# Mutating a minibinder against an ACT domain-containing protein

The target was an ACT domain-containing protein from an Actinomycetota bacterium.

Target sequence: MREFTVTLANRPGQLAQLAKLLADHGVHLESLAAVALDGESIVRFLPQEPGLARRALDEAGLHYEEHPVLDTFVHGNTDALVELTEQLARAGVNIESMYLLHTNAEGRHFALIVDDTEAARSTLGT

Starting binder sequence: SSGRRAVVIQFPLSDDPEEVEEILSYTGEKLREIGDPELLALFERFAAVARRAAASGSQADFRELMRVGDELFRKLVEVAS

A model of the two together, with the target as the first chain:
């Protein structure tokens, strides 16, 4: 699973224009988030079709970055989430972002962006 | 890594109403901590469109969700900076 990031101009409608571009190329989104960080406005999204997303962005002349994403499952509720964060902390892994992907009767899937993906995978057994 | 200050709006794109409500609840809690009335009004509109988009699955509702989400995000950036 890959996270794409696109920096937007701070003008009305830029997010909607990006979403339309992706939809016009047949890209389906698992997740989308708008992020303001250090004076920049960034859209982060998780396409089901990363190849189509790359084509759409390349054809539009947009710059983008790709980041690995961990899909991790947390059983139950609050205590299990706290334990997840403590496990990563003990391994020296910093959580940079966390998004809810899916909920079911057994728990929740989260998308994690971390500073050390391989250490996180090893720690979480994913 | 140092503490990063990020302002985030996650868009609920699921057709499952329970997943939509969980994403909206998480965002709503963060926005209520800020307490700006115009921001909260925009969030309520965003939430209403998100619920409609999940129910309809239509392109028009998806476009409206992106439009209202853009307005919400821009207001959030303004009041949080």
């Amino acid at each position: 699973m890959r996270e794409f990031t696109v920096t937007l101009a701070n003008r009305p409608g830029q997010l909607a224009q990006l979403a339309k571009l992706l939809a016009d190329h047949g890209v389906h989104l698992e997740s989308l988030a708008a992020v303001a960080l250090d004076g920049e406005s960034i859209v982060r999204f998780l396409p089901q079709e990363p190849g189509l997303a790359r084509r759409a962005l390349d054809e539009a002349g947009l710059h983008y970055e790709e980041h690995p994403v961990l899909d991790t499952f947390v059983h139950g509720n609050t205590d299990a989430l706290v334990e997840l964060t403590e496990q990563l902390a003990r391994a020296g892994v910093n959580i940079e972002s966390m998004y809810l992907l899916h909920t079911n009767a057994e728990g929740r899937h989260f998308a994690l962006i971390v500073d050390d993906t391989e250490a996180a995978r090893s720690t979480l057994g994913t | 890594s140092s503490g990063r200050r990020a302002v985030v709006i996650q868009f609920p794109l699921s057709d499952d109403p329970e997943e939509v409500e969980e994403i909206l609840s998480y965002t709503g809690e963060k926005l209520r901590e800020i307490g700006d009335p115009e921001l909260l009004a925009l969030f309520e509109r965003f939430a209403a469109v998100a619920r409609r988009a999940a129910a309809s699955g239509s392109q028009a509702d998806f476009r409206e969700l992106m439009r209202v989400g853009d307005e919400l995000f821009r207001k959030l950036v303004e009041v949080a900076s």

All structures and effects on binding were computed, and none was tested by experiment.

## 1. R67A+D70P

R67A+D70P left a weaker predicted binder than the starting design. In the binder's third helix, Asp70 had hydrogen-bonded to the backbone of target Gly13. Pro70 lost that bond, and proline may also have strained the helix. Position 67 made no steady contact before or after, so D70P was the likelier cause. Neither mutation was kept.

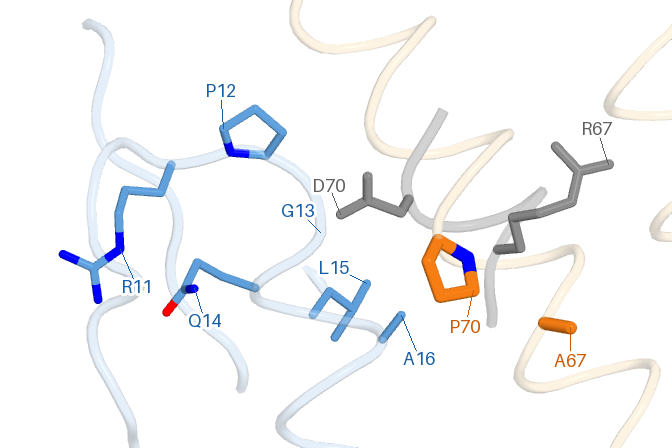
D70P and R67A near target Gly13, Leu15 and Ala16, with old side chains gray, new ones orange and target residues blue. Each close-up shows one of several predicted models, with close polar atoms joined by dashes; the text counts only contacts that most of the models share.

## 2. Q10S

Q10S made the design bind about equally well in the model. Gln10, on the binder's strand, had rested against target Tyr99 and hydrogen-bonded to the backbone of Leu100, while the shorter serine only grazed target Leu32 and Ala33. The glutamine's contacts seemed dispensable, or were offset by a new bond from binder Arg74 to the backbone of target Arg11. The starting design remained the running best.

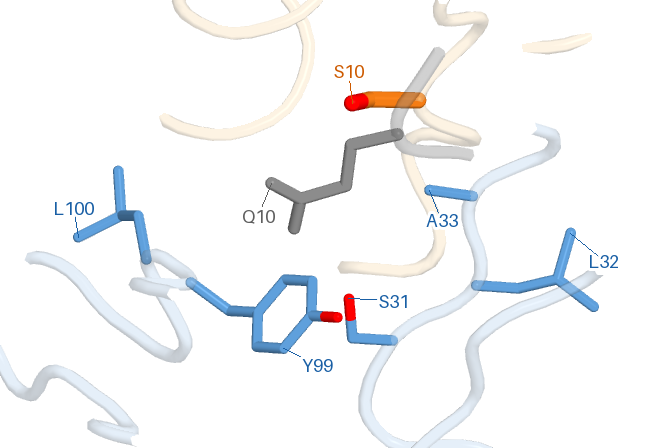
Q10S among target Leu32, Ala33, Tyr99 and Leu100.

## 3. A6F+M66L

A6F+M66L was predicted to impair binding severely. From the third helix, binder Met66 had reached target Leu15, Ala16, Ala19 and Leu32, but the shorter, branched leucine kept only Ala19. Poorer coverage of this nonpolar patch may have outweighed the closer contact that Phe6, in a binder loop, made with target Leu37, though Phe6 could itself have hurt.

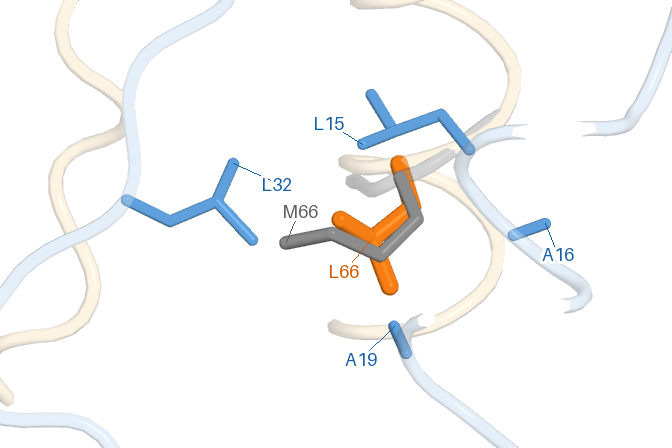
M66L facing target Leu15, Ala16, Ala19 and Leu32.

## 4. F11L+E19V+R74A

F11L+E19V+R74A left a far weaker predicted binder. Phe11, just past the binder's strand, had lain against target Leu15 and Leu32. Binder Glu19, in the first helix, had hydrogen-bonded to target His102 and Thr103, and binder Arg74, in the third, to target Asn10. The variant could not be placed reliably on the target, so its contacts were unknown and no single mutation could be blamed.

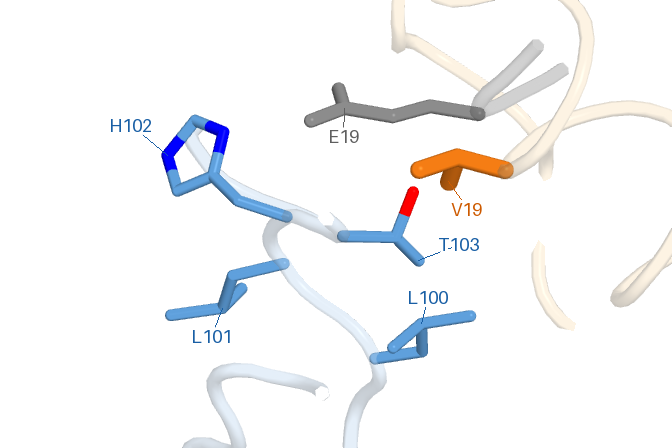
E19V beside target Leu100, His102 and Thr103.

## 5. R67K+F73Y

With R67K+F73Y, both in the third helix, the design was expected to bind worse. Binder Tyr73 kept the phenylalanine's contacts with target Ala34, Val35, Ala36 and Ser41, and added hydrogen bonds to Ser41 and the target backbone. Binder Lys67 merely brushed target Ala16. Burying a hydroxyl means stripping away its water, and the new bonds may not have repaid that cost.

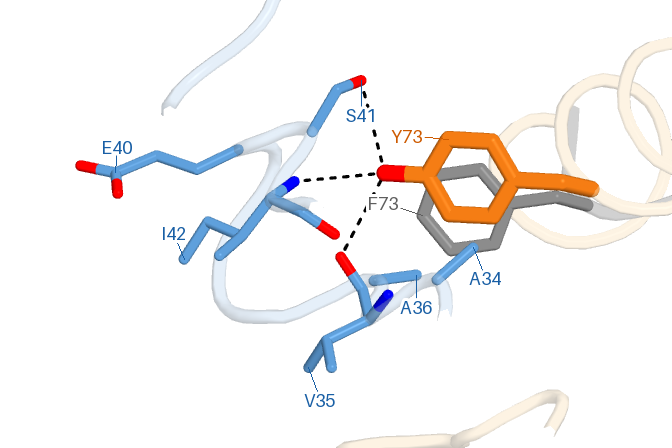
F73Y against target Ala34, Val35, Ala36, Ser41 and Ile42.

## 6. L13D+E19Y

Modeling suggested that L13D+E19Y greatly impaired binding. Leu13, in a binder loop, had nestled against target Leu29 and Ser31, whereas the charged aspartate hardly reached Leu29. Binder Tyr19 traded the glutamate's hydrogen bonds for one to the backbone of target Leu100, and leaned on Leu100 and Thr103. The lost nonpolar contact, the bulky ring or both could have been responsible.

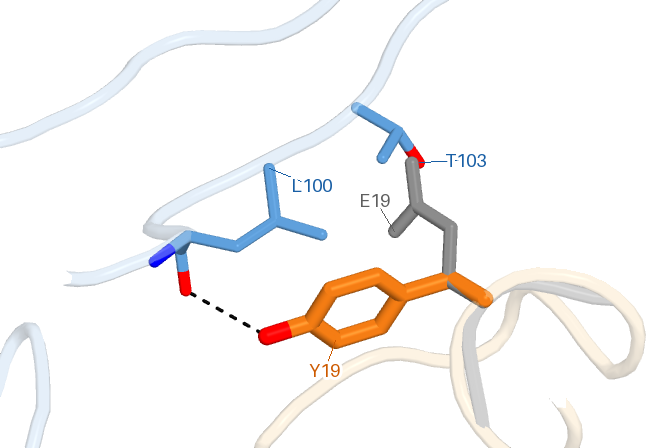
E19Y near target Leu100 and Thr103, with the old binder laid onto the new pose.

## 7. R5F+V8F+F11W

R5F+V8F+F11W produced a much weaker binder in the prediction. On the binder's strand, Phe8 added target Ala33 to the valine's contact with Val35. Binder Trp11 kept the phenylalanine's contacts and gained target Ala33 and Ala34, while loop position 5 stayed peripheral. These gains did not explain the result, though the larger rings may have crowded the paired binder and target strands.

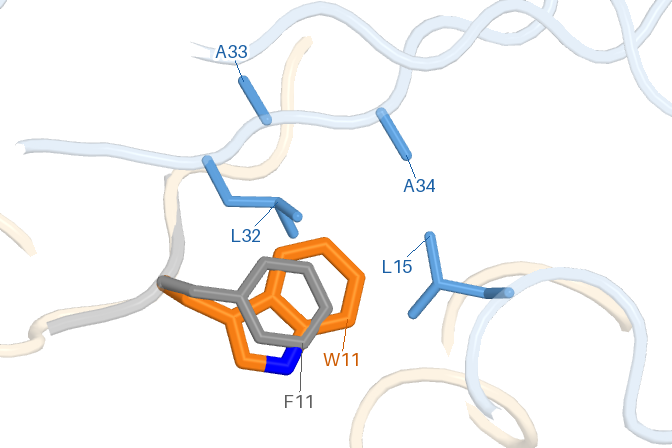
F11W with target Leu15, Leu32, Ala33 and Ala34.

## 8. S1T+Q10V

S1T+Q10V made the design bind far worse in the model. The binder's first residue had no lasting contact in either form. Val10 gave up target Tyr99 and Leu100 and only skimmed Leu32 and Ala33. Serine had done the same without penalty, so the lost contacts alone could not account for the drop.

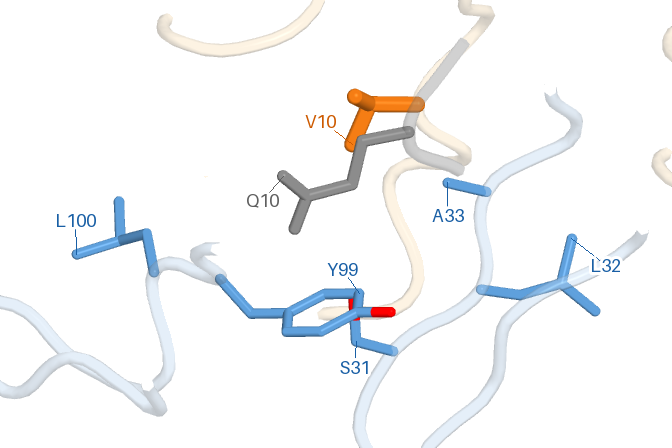
Q10V among target Leu32, Ala33, Tyr99 and Leu100.

## 9. A6K+E18A+E19V

A6K+E18A+E19V was predicted to improve binding, and the variant became the running best. Binder Val19 replaced the glutamate's hydrogen bonds with nonpolar contact against target Leu100 and His102, while its neighbor Ala18 just grazed target Thr103. Binder Lys6 reached farther than alanine and lay along target Val35 and Leu37, despite the nearby positive charge of Arg44. Better nonpolar packing was a plausible explanation, but no mutation was tested alone.

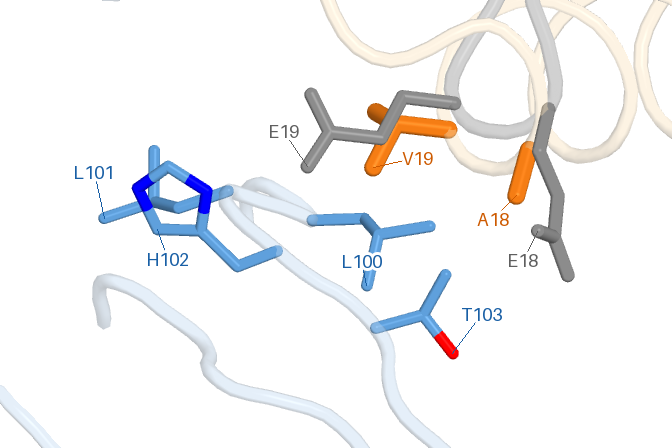
E19V and E18A beside target Leu100, His102 and Thr103.

## 10. K6I+I9A+F62A

K6I+I9A+F62A left a far weaker predicted binder than the new running best. Binder Ile6 lost target Leu37 and scarcely met Val35, and Ala62, in the third helix, lost the phenylalanine's contact with target Ala19. Ala9 kept the binder strand's backbone bond to target Ala34. Shrinking two large nonpolar residues may also have loosened the binder's own core.

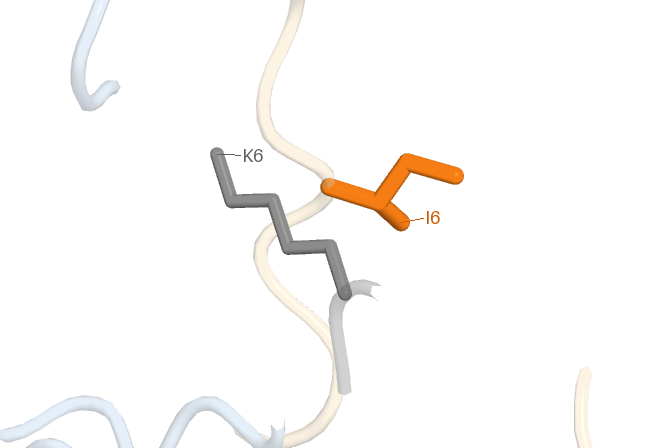
K6I with the old binder laid onto the new pose and no target residue near enough to draw.

## 11. R5H+I9Q+F11L

With R5H+I9Q+F11L, the design was expected to bind much worse. Binder Arg5 had been peripheral, but Ile9 and Phe11 had made backbone hydrogen bonds to target Ala34 and Leu32, respectively. No trustworthy arrangement of the complex emerged. Backbone bonds depend on side chains to hold a strand in place, and these mutations may have removed that support.

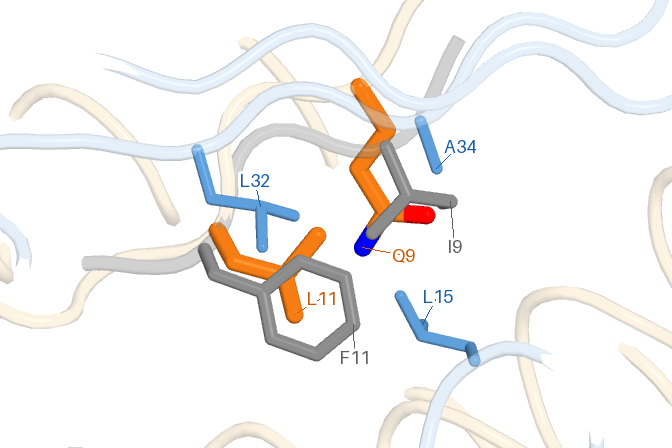
F11L and I9Q near target Leu15, Leu32 and Ala34.

## 12. R4Q+K6R+F11L

By the computed estimate, R4Q+K6R+F11L sharply impaired binding. Binder Arg4 had only brushed target Leu37, and Lys6, which had lain along Val35 and Leu37, was swapped for another long, positive residue. The binding geometry was again uncertain, as in every variant containing F11L. That pattern pointed to the Phe11 ring, although the mutation was never isolated.

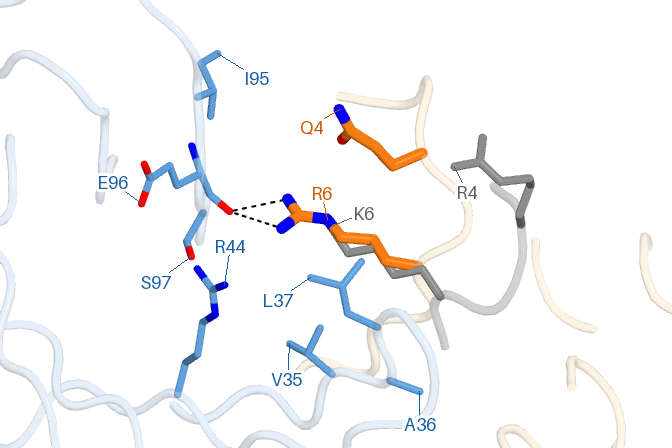
K6R and R4Q near target Val35, Leu37 and Arg44.

## 13. K6I+V19A+R74Q

K6I+V19A+R74Q gave a weaker predicted binder. Binder Ile6 held on to target Leu37 but lost Val35. Binder Ala19 still met target Leu100 and His102, and binder Gln74 still met target Pro12. The smaller side chains may have covered these surfaces less fully, and new hydrogen bonds to the target backbone elsewhere did not rescue the variant.

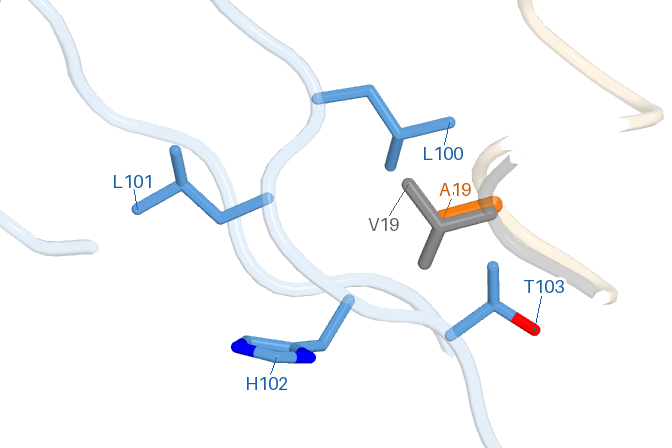
V19A beside target Leu100 and His102.

## 14. K6A+V19F+Q59E

K6A+V19F+Q59E made the design bind worse in the model. Binder Phe19 added target Leu101 to the valine's contacts, but nearby binder Glu22 stopped resting against target Arg108. Ala6 gave up the lysine's close packing, and Glu59, in the binder's third helix, lost a faint contact with target Ala23. Either the shortened residue 6 or the enlarged residue 19 could have mattered.

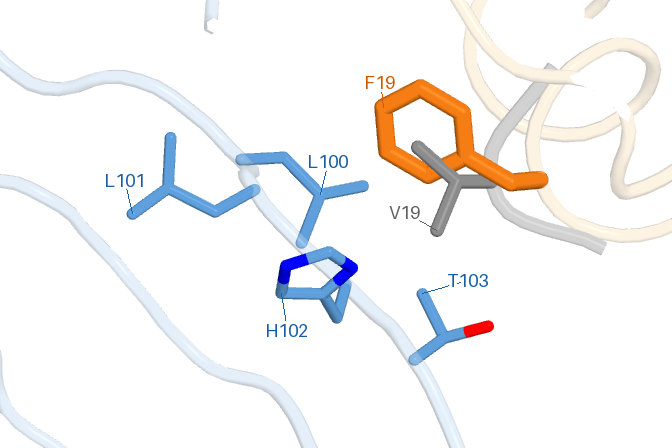
V19F beside target Leu100, Leu101 and His102.

## 15. A18E+F73Y+R74Q

A18E+F73Y+R74Q was predicted to impair binding heavily. Binder Glu18 and Tyr73 gained hydrogen bonds to target Thr103 and Ser41, respectively, and binder Gln74 stayed against target Pro12. Elsewhere, binder Lys6 and Phe62 lost their contacts with target Leu37 and Ala19. As in the earlier Tyr73 variant, extra hydrogen bonds came with lost packing elsewhere, which may have been a poor trade.

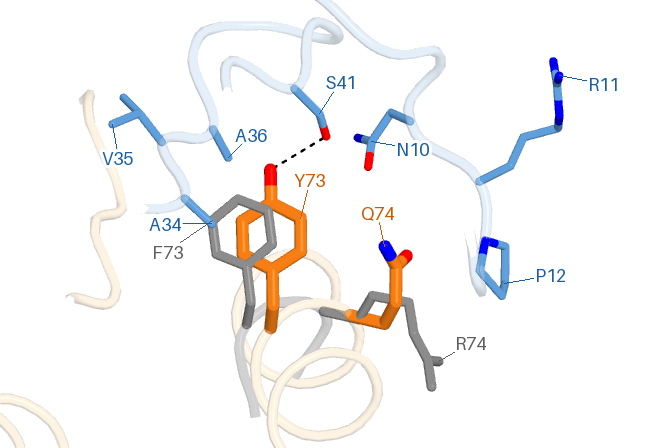
F73Y and R74Q with target Asn10, Pro12, Val35 and Ser41.

## 16. Q10H

Q10H left a stronger predicted binder and was carried forward. In the running best, Gln10 had hydrogen-bonded to target Ser31, whereas histidine settled against target Ala33 and Tyr99. As the only mutation, it earned the credit. Its flat ring probably fitted this spot better than flexible glutamine, small serine or branched valine.

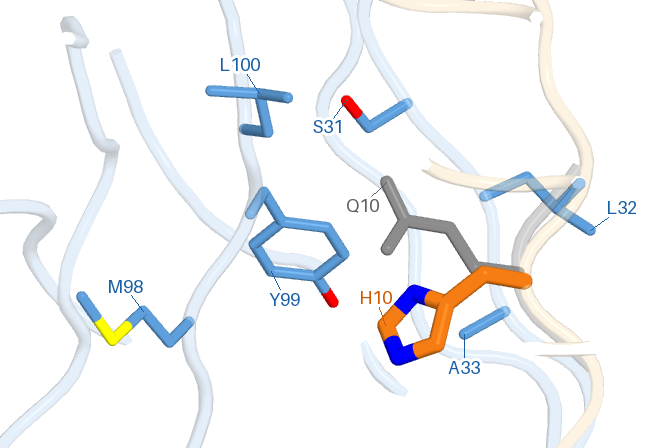
Q10H among target Ser31, Ala33 and Tyr99.

## 17. I9K+L13F

With I9K+L13F, the design was expected to bind far worse. Binder Ile9 had paired with the backbone of target Ala34, and binder Leu13 had touched target Leu29 and Ser31. The model found no dependable placement for the variant, so a charge on the strand and excess bulk in the loop both remained possible causes.

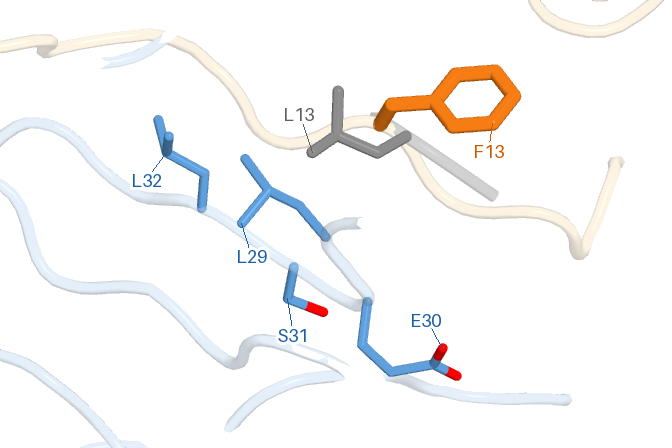
L13F near target Leu29 and Ser31, with the variant laid onto the earlier design's pose.

## 18. Y26G+M66F

Modeling suggested that Y26G+M66F improved binding, and both mutations were kept. Binder Met66 had by now been touching only target Ala16 and Ala19, and phenylalanine reached Leu32 as well, although binder Phe62 lost target Ala19. The ring plausibly filled this nonpolar patch better. Position 26, in the binder's first helix, made no steady contact either way, but an indirect effect remained possible.

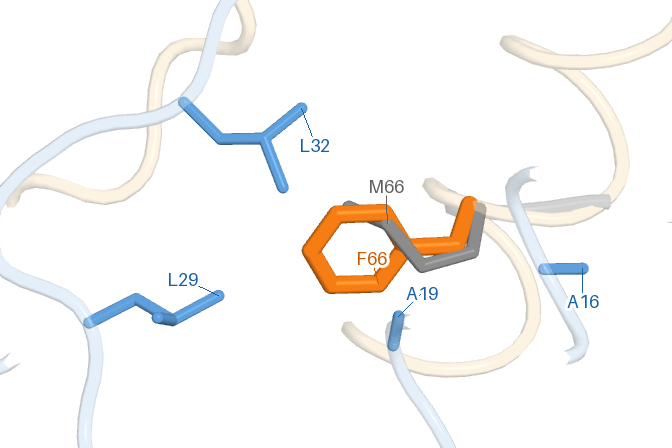
M66F facing target Ala16, Ala19, Leu29 and Leu32.

## The final design and what the target wants

The best design carried A6K+Q10H+E18A+E19V+Y26G+M66F and was predicted to bind far better than the start, with a confidently modeled interface.

Final binder sequence: SSGRRKVVIHFPLSDDPAVVEEILSGTGEKLREIGDPELLALFERFAAVARRAAASGSQADFRELFRVGDELFRKLVEVAS

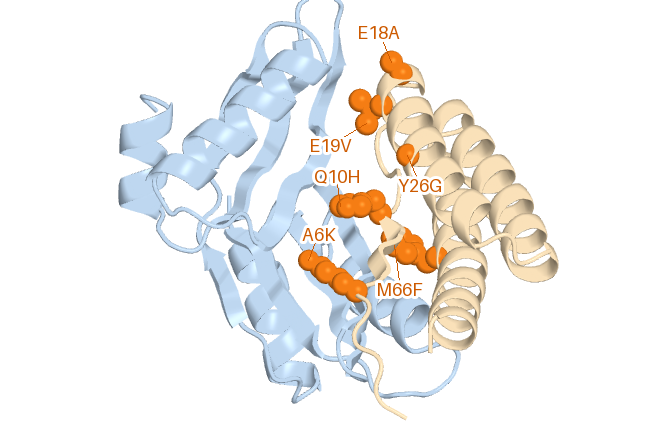
The final complex, with the target pale blue, the binder pale orange and side chains that differ from the start as orange spheres.

The predictions favored a binder whose Val7, Ile9 and Phe11 paired, backbone to backbone, with target Ala36, Ala34 and Leu32. Around that pairing they favored phenylalanines: at binder position 11 for target Leu15 and Leu32, at 66 for Ala16, Ala19 and Leu32, and at 73 for Ala34 through Ala36. Binder His10, against target Ala33 and Tyr99, was the only improvement traced to a single mutation.

Elsewhere, the favored binder had a long lysine at 6, leucine at 13 and a compact valine at 19. It also kept polar links from Glu22 to target Arg108, and from Asp70 and Arg74 to the target backbone around Gly13.

Although the evidence came from combined mutations, the predictions argued against replacing binder Ile9, Phe11 or Leu13, and against leucine at 66, proline at 70 or tyrosine at 73. They generally favored well-fitted nonpolar contact over simply adding bulk or hydrogen bonds.